Student: The target is carboxymethylenebutenolidase: MGAYVTITGPDGEFQAYVATPNRPNGRALVVIQEIFGVNKVMRDLADVYAEQGYLAVVPDLFWRIQPGIDITDQTPEEWQKAFDYFGKFNVDTGIVDIQATIDYLQKTHQKVGAVGYCLGGLLAYLTATRTSITASVSYYGVGIQDRLAEVGPQTKPLLLHVASEDSFVNKDAQAAMKTGLSGQDHIHLYVYDGLDHAFARIGGQHYDAAGAALAHQRTIAFFDEHLS

The starting minibinder is: MDSREFFRRLLDRVLRLFRRFFRRFRGGDRDEVMEELIRQLLELMEEADPEYRDQLRIIIQLILHFMRNLADRDDRRRR

Predicted complex (target, then binder):
């Protein structure tokens, strides 16, 4: 069970869910939302990282649209709202808000990682290319193939989990990501054969327990390497 | 009208189109409804300025994926 804090950025204040570890490991994470807001799935993910010792924070990135959006992927009505929220969402200001969240955490934690899912997977990639993050992890990020020009030697350590059968990240997009990211030793990409988009979303139609567990293990190992 | 306001109005048209075809999709020939929806969504995507085209493409893909997946879920519930 977590609490909320207020984060002050250059464009205003917004709320963030905070999962506090009982046994801190000295590290903090920005856990980056999907298109459903800071919902139960995202709060549960933050709590899982806190069980691993991380101070985990989920910034409300939809705050400019409406603070406190908290919906699920379970009904057509909620999906219609999510499409509208994503359409109104601005990626560039989203990264500004993620940087403000990093600044907040760096007041108490020297090493700050990011991990994001779907929309948050795109934002985790852009967090690695645009911010002061220490290391970043992307789960099935949408639209990364359209932003590959940003990658370079200055990109922070980055781990990507890619679903081979992802209906939003098709084979051409996956090939573009593999080629466009291959020139950087600090960027690692895993493909999960047979899995579809959102395979790590608990309660989702395409959730795969084995794939989610393997991806989580790789994520923790990656953070162990880069956040120590 | 600036580029952002134009895109917002275009997005509203996309969402209205989705809602209209979603109702038809549940009540009619799903393949024919999907084909017509795809055609109209692609026409709308061509109206978008380049800076918004990638975001609109993702939204359209989410809509189409949602409709196909919900149809599968509805079929299972009727069983």

Tutor: All structures and binding outcomes here are computational predictions, and none has been measured.

Student: What happens with leucine in place of the binder's Ile59?

Tutor: It is predicted to boost binding greatly, and this mutant becomes the incumbent. On binder helix 3, isoleucine rests against target Phe86, while leucine reaches Phe83 too. Moving the branch farther from the backbone probably fits these rings better.

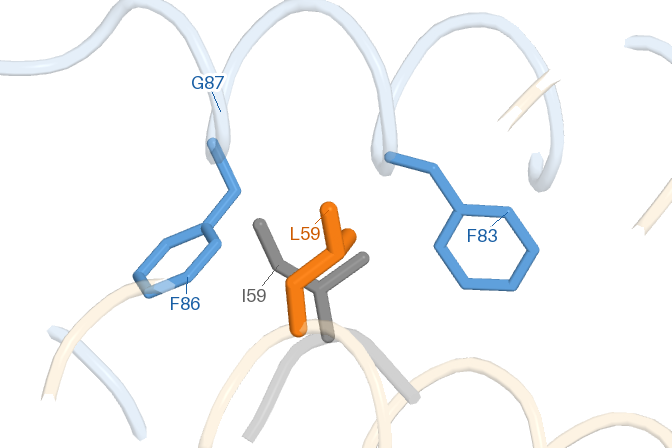
Leucine in place of Ile59 near Phe83, Phe86 and Gly87, with the old side chain gray, the new orange and target residues blue. Only one of the repeated predictions is pictured each time, with dashes for its possible hydrogen bonds; some don't hold up in repeat predictions, and the text doesn't count them.

Student: And phenylalanine for Leu62, with tyrosine for Phe66?

Tutor: The mutant ranks about level, so the incumbent stays. Phe62 keeps leucine's contacts with target Ile35, Phe83, Phe86 and Phe168 and adds Cys118. Tyr66, like phenylalanine, meets target Pro76, Trp79 and Phe83. Both helix 3 sites seem to accommodate these rings.

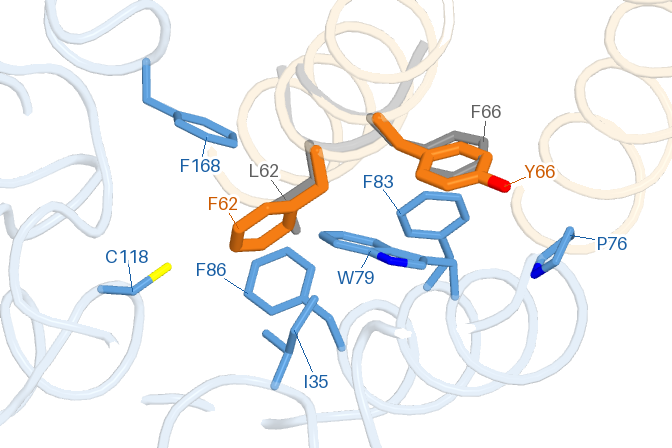
Phenylalanine for Leu62 and tyrosine for Phe66, with target Ile35, Trp79, Phe83, Phe86 and Phe168.

Student: What about isoleucine for Leu15, valine for Leu62, phenylalanine for Ile63 and aspartate for Asn69?

Tutor: Together they are predicted to weaken binding severely, and are dropped. In the incumbent, Leu15 on helix 1, Leu62 and Ile63 all touch target Phe83, so reshaping them together may spoil that fit. The mutant has no reliable placement, and no single change can be blamed.

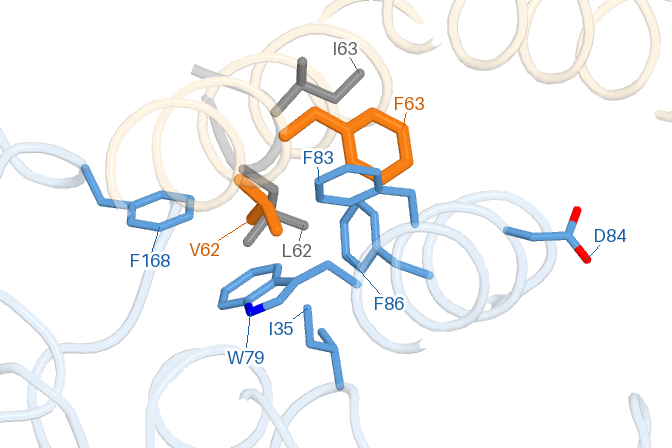
Valine for Leu62 and phenylalanine for Ile63, overlaid on the incumbent's pose near target Ile35, Phe83 and Phe86.

Student: Does glycine in place of Gln61 matter?

Tutor: Predicted binding hardly moves, and the incumbent stands. Glutamine leans on target Phe168 and hydrogen-bonds to its backbone, whereas glycine only grazes it. Binder Ile58 now meets that ring and binder Asp54 forms a salt bridge with target Arg147, perhaps compensating.

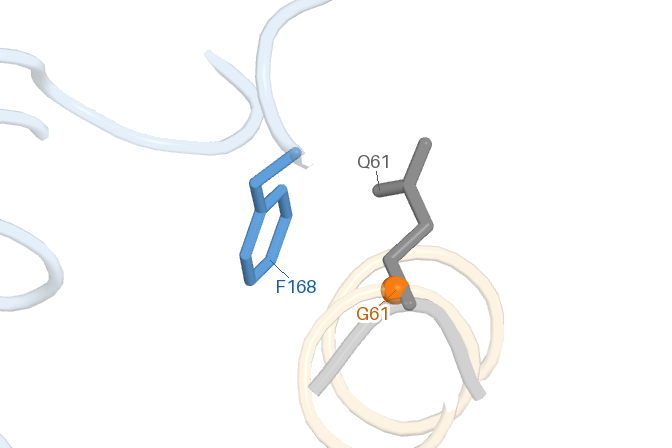
Glycine in place of Gln61, beside target Phe168.

Student: How about lysine for the binder's Arg73?

Tutor: It ranks much the same and is not kept. Arginine, late in helix 3, only brushes target Asp73, Gln74 and Gln205, and lysine brushes just Gln205. The positive charge remains, and little contact is at stake.

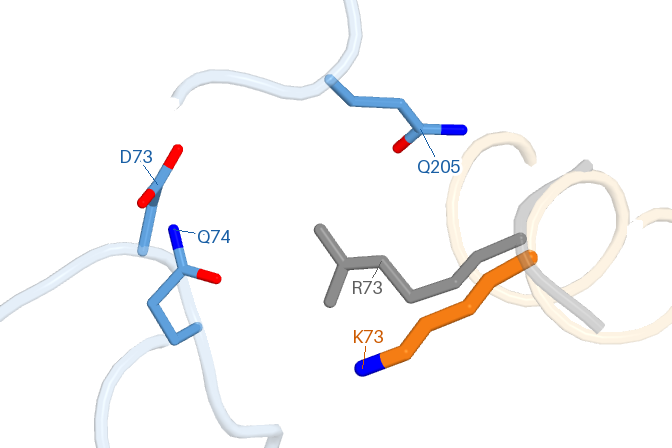
Lysine in place of binder Arg73, near target Asp73, Gln74 and Gln205.

Student: And methionine in place of Phe66?

Tutor: That mutant is predicted to bind far worse, so phenylalanine stays. Methionine still touches target Trp79 and Phe83, leaving Pro76 to binder Leu70. Although hydrophobic, its flexible chain probably cannot replace a broad, rigid ring against these aromatic neighbors.

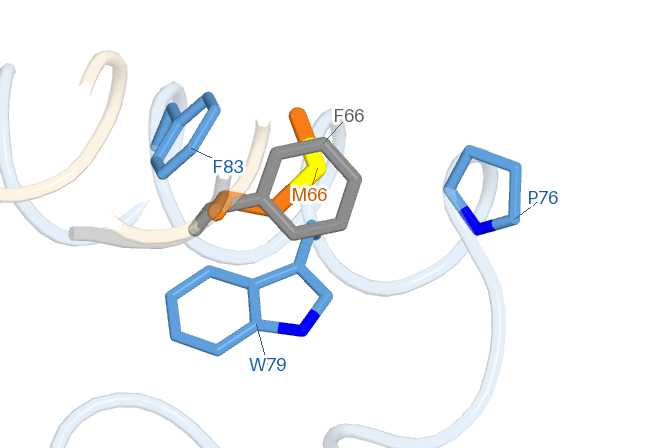
Methionine in place of Phe66, with target Pro76, Trp79 and Phe83.

Student: What of phenylalanine for Leu59 with arginine for Leu62?

Tutor: The pair ranks far lower and is discarded. Both leucines lie against target Phe83 and Phe86, and the mutant finds no dependable pose. Burying arginine's charge among nonpolar groups is a plausible cost, but the larger ring at 59 could also crowd the site.

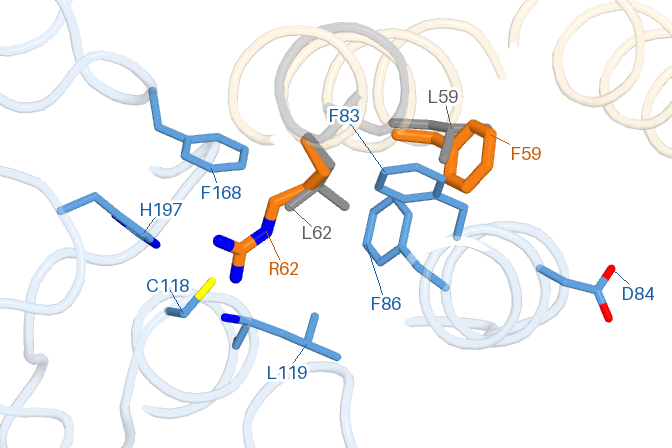
Arginine for Leu62 and phenylalanine for Leu59, overlaid on the incumbent's pose near target Phe83, Phe86 and Phe168.

Student: Suppose leucine replaces Ile58, and lysine replaces Arg73?

Tutor: Predicted binding is essentially unchanged, as is the incumbent. Leu58 retains target Phe86 and trades Val142 for Gly143, while Lys73 again skims target Gln205. A hydrophobic side chain of the same size seems acceptable at 58.

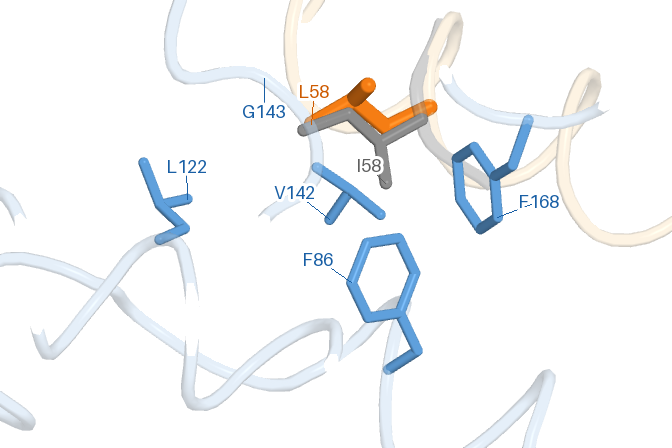
Leucine in place of Ile58, with target Phe86, Val142 and Gly143.

Student: What does asparagine in place of Phe66 do?

Tutor: It is predicted to diminish binding sharply and is rejected. Of phenylalanine's target partners, asparagine keeps only Trp79, losing Pro76 and Phe83. Binder Leu62 also loses target Ile35. A short polar amide likely covers this nonpolar surface poorly.

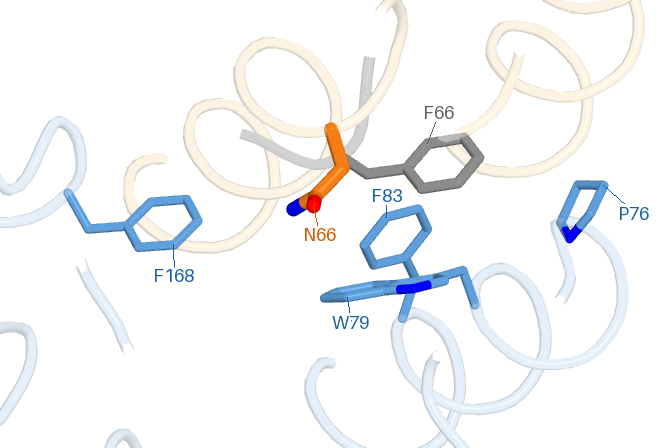
Asparagine in place of Phe66, near target Pro76, Trp79 and Phe83.

Student: And tryptophan in place of Ile58?

Tutor: This ranks much lower, so isoleucine remains. Tryptophan keeps target Phe86 and Val142 and extends to Leu119 and Leu122, but binder Asn69 loses its hydrogen bond to target His206. The bulky ring may shift helix 3, so touching more of the target need not mean fitting better.

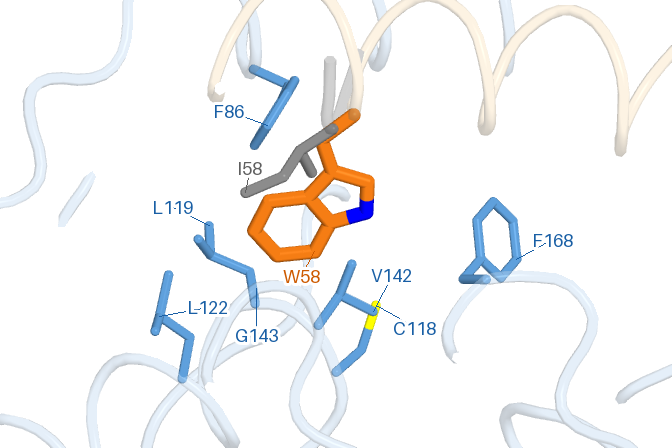
Tryptophan in place of Ile58, among target Phe86, Leu119, Leu122 and Val142.

Student: How does tyrosine for Phe66 fare with aspartate for Asn69?

Tutor: The pair is predicted to strengthen binding and becomes the incumbent. Tyr66 keeps a ring against target Trp79 and Phe83, though it leaves Pro76. Asp69 preserves asparagine's hydrogen bonds to target Gln205 and His206 and now also nestles against the histidine. A carboxylate may be the better acceptor here, despite the like charge of target Asp196 nearby, but neither change is isolated.

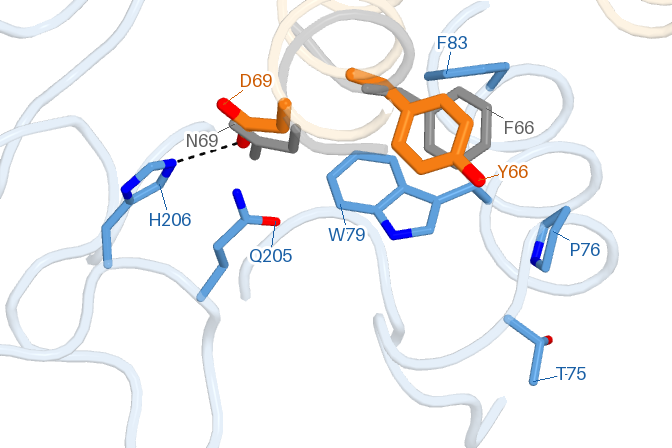
Tyrosine for Phe66 and aspartate for Asn69, with target Trp79, Phe83, Gln205 and His206.

Student: What about glycine in place of Ile63?

Tutor: Predicted binding weakens greatly, and the incumbent holds. Isoleucine presses against target Phe83, which glycine scarcely reaches, and binder Ile58 loses target Phe168. Removing the side chain probably leaves a gap and may loosen the helix.

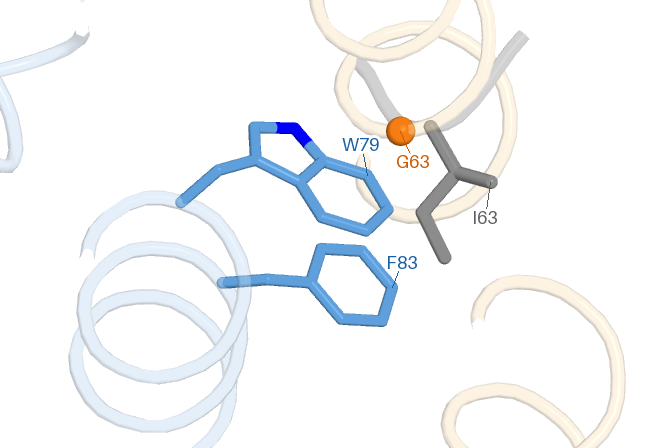
Glycine in place of Ile63, near target Trp79 and Phe83.

Student: And phenylalanine for Leu15, tyrosine for Phe18, alanine for Leu59 and methionine for Leu62?

Tutor: The combination is predicted to bind far worse and is set aside. All the original residues touch target Phe83, from helices 1 and 3. Adding bulk on one side while trimming the other may disrupt that cluster, but without a trustworthy pose the cause stays uncertain.

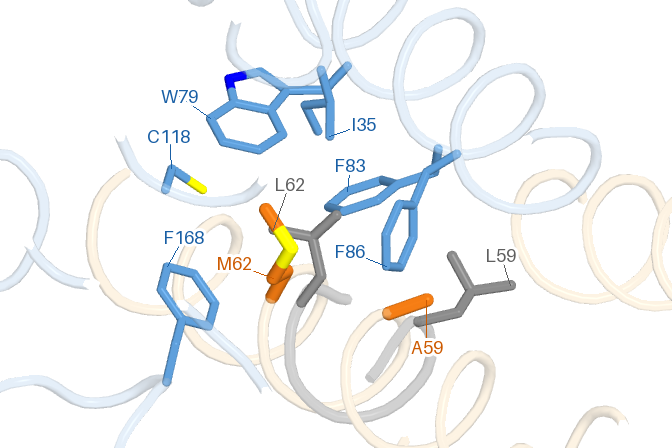
Methionine for Leu62 and alanine for Leu59, with target Ile35, Phe83, Phe86 and Phe168.

Student: Does alanine in place of the binder's Arg76 make a difference?

Tutor: It ranks about even, leaving the incumbent in place. Arginine, near the end of helix 3, only glances off target Gln205, and alanine makes no lasting contact. This position appears to contribute little.

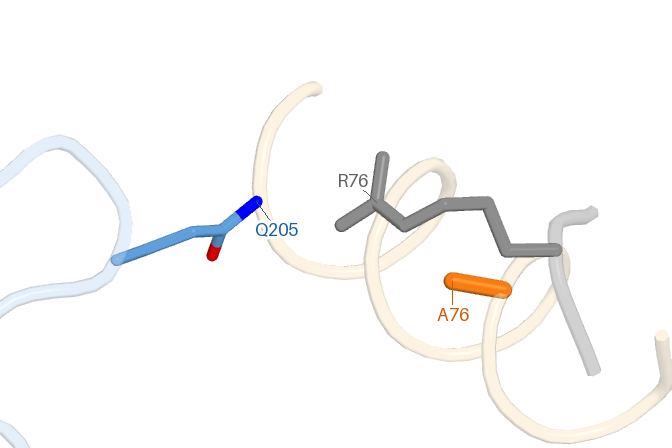
Alanine in place of binder Arg76, near target Gln205.

Student: What happens with valine in place of Asp69?

Tutor: It is predicted to diminish binding, so aspartate stays. Valine makes only faint contact with target Gln205 and His206, and the hydrogen bonds to both disappear, as does binder Arg73's bond to Gln205. Those polar links seem to outweigh any relief from removing a negative charge near target Asp196.

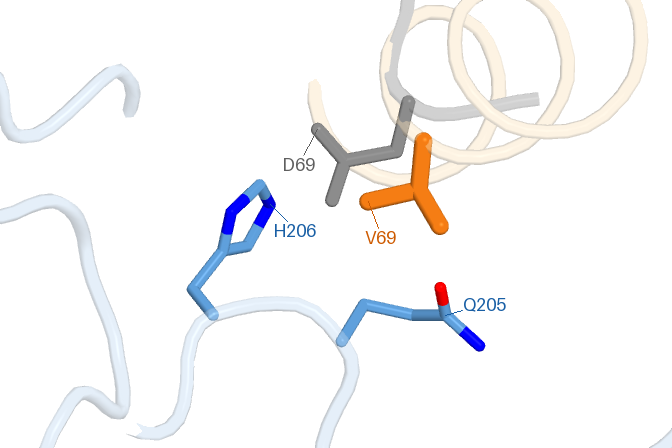
Valine in place of Asp69, beside target Gln205 and His206.

Student: And tyrosine in place of Phe7?

Tutor: This mutant ranks higher and takes over as incumbent. On helix 1, phenylalanine hardly reaches target Gly87, while tyrosine settles against it and hydrogen-bonds to its backbone. The added hydroxyl likely exploits a backbone that glycine leaves exposed, although binder Gln55 gives up its own bond there.

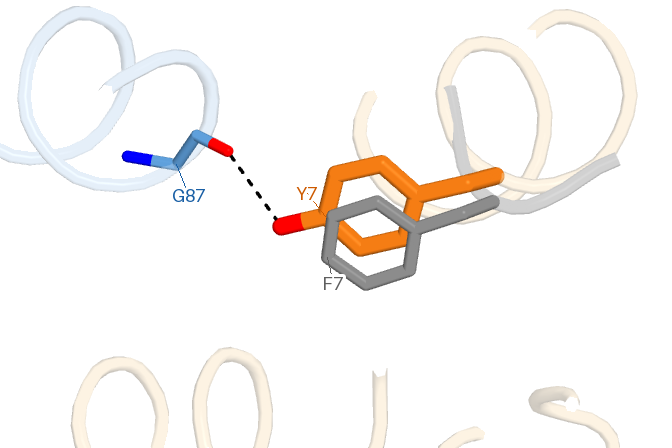
Tyrosine in place of Phe7, beside target Gly87.

Student: What about glycine for Gln61, phenylalanine for Leu62, methionine for Ile63 and tyrosine for His65?

Tutor: The set is predicted to boost binding and is carried forward. Gly61 largely relinquishes target Phe168. Phe62 adds target Cys118 and Val142 to leucine's contacts, and Met63 maintains the contact with target Phe83. Tyr65 exchanges histidine's hydrogen bond to target Ser167 for packing against Trp79, Phe168 and His197. Fuller aromatic packing may explain the gain, but no change earns individual credit; Gly61 alone, and Phe62 paired with Tyr66, were neutral in an earlier incumbent.

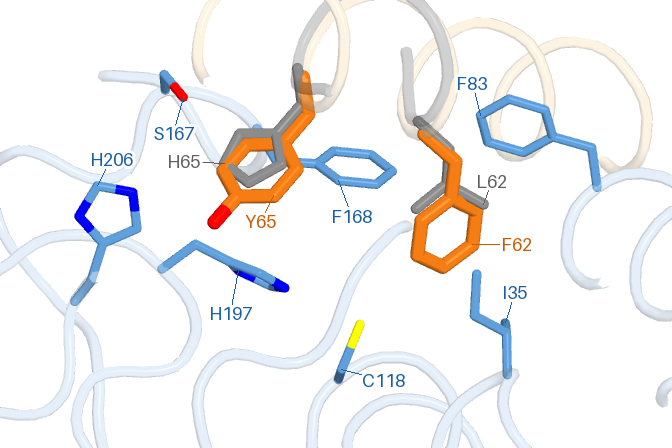
Phenylalanine for Leu62 and tyrosine for His65, with target Ile35, Phe83, Cys118, Phe168 and His197.

Student: Which design comes out best overall?

Tutor: That last mutant, which ranks far above the start and has a confidently predicted interface. It carries Tyr7, Leu59, Gly61, Phe62, Met63, Tyr65, Tyr66 and Asp69.

Its sequence is: MDSREFYRRLLDRVLRLFRRFFRRFRGGDRDEVMEELIRQLLELMEEADPEYRDQLRILIGFMLYYMRDLADRDDRRRR

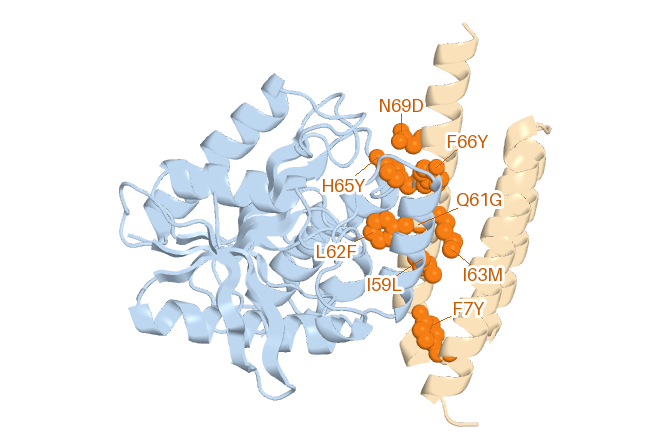
The final complex, with the target pale blue, the binder pale orange and side chains that differ from the start as orange spheres.

Student: So what does this target want from a binder?

Tutor: The predictions favor a closely fitted hydrophobic face on helix 3 against target Trp79, Phe83, Phe86 and Phe168, supported by Leu15 and Phe18 on helix 1. On the binder, that means isoleucine or leucine at 58, leucine at 59, leucine or phenylalanine at 62, isoleucine or methionine at 63, and an aromatic ring at 66. Tyrosine at 65 fits too, though its benefit is not isolated.

At the edges, they favor hydrogen bonds: tyrosine at 7 for the backbone of target Gly87, and aspartate at 69 for target Gln205 and His206. Binder positions 61, 73 and 76 tolerate the changes tried.

They disfavor tryptophan at 58, glycine at 63, methionine or asparagine at 66, and valine at 69. Arginine at 62 is suspect, though seen only in combination, and reshaping several residues around target Phe83 at once is risky unless the hydrophobic fit is preserved.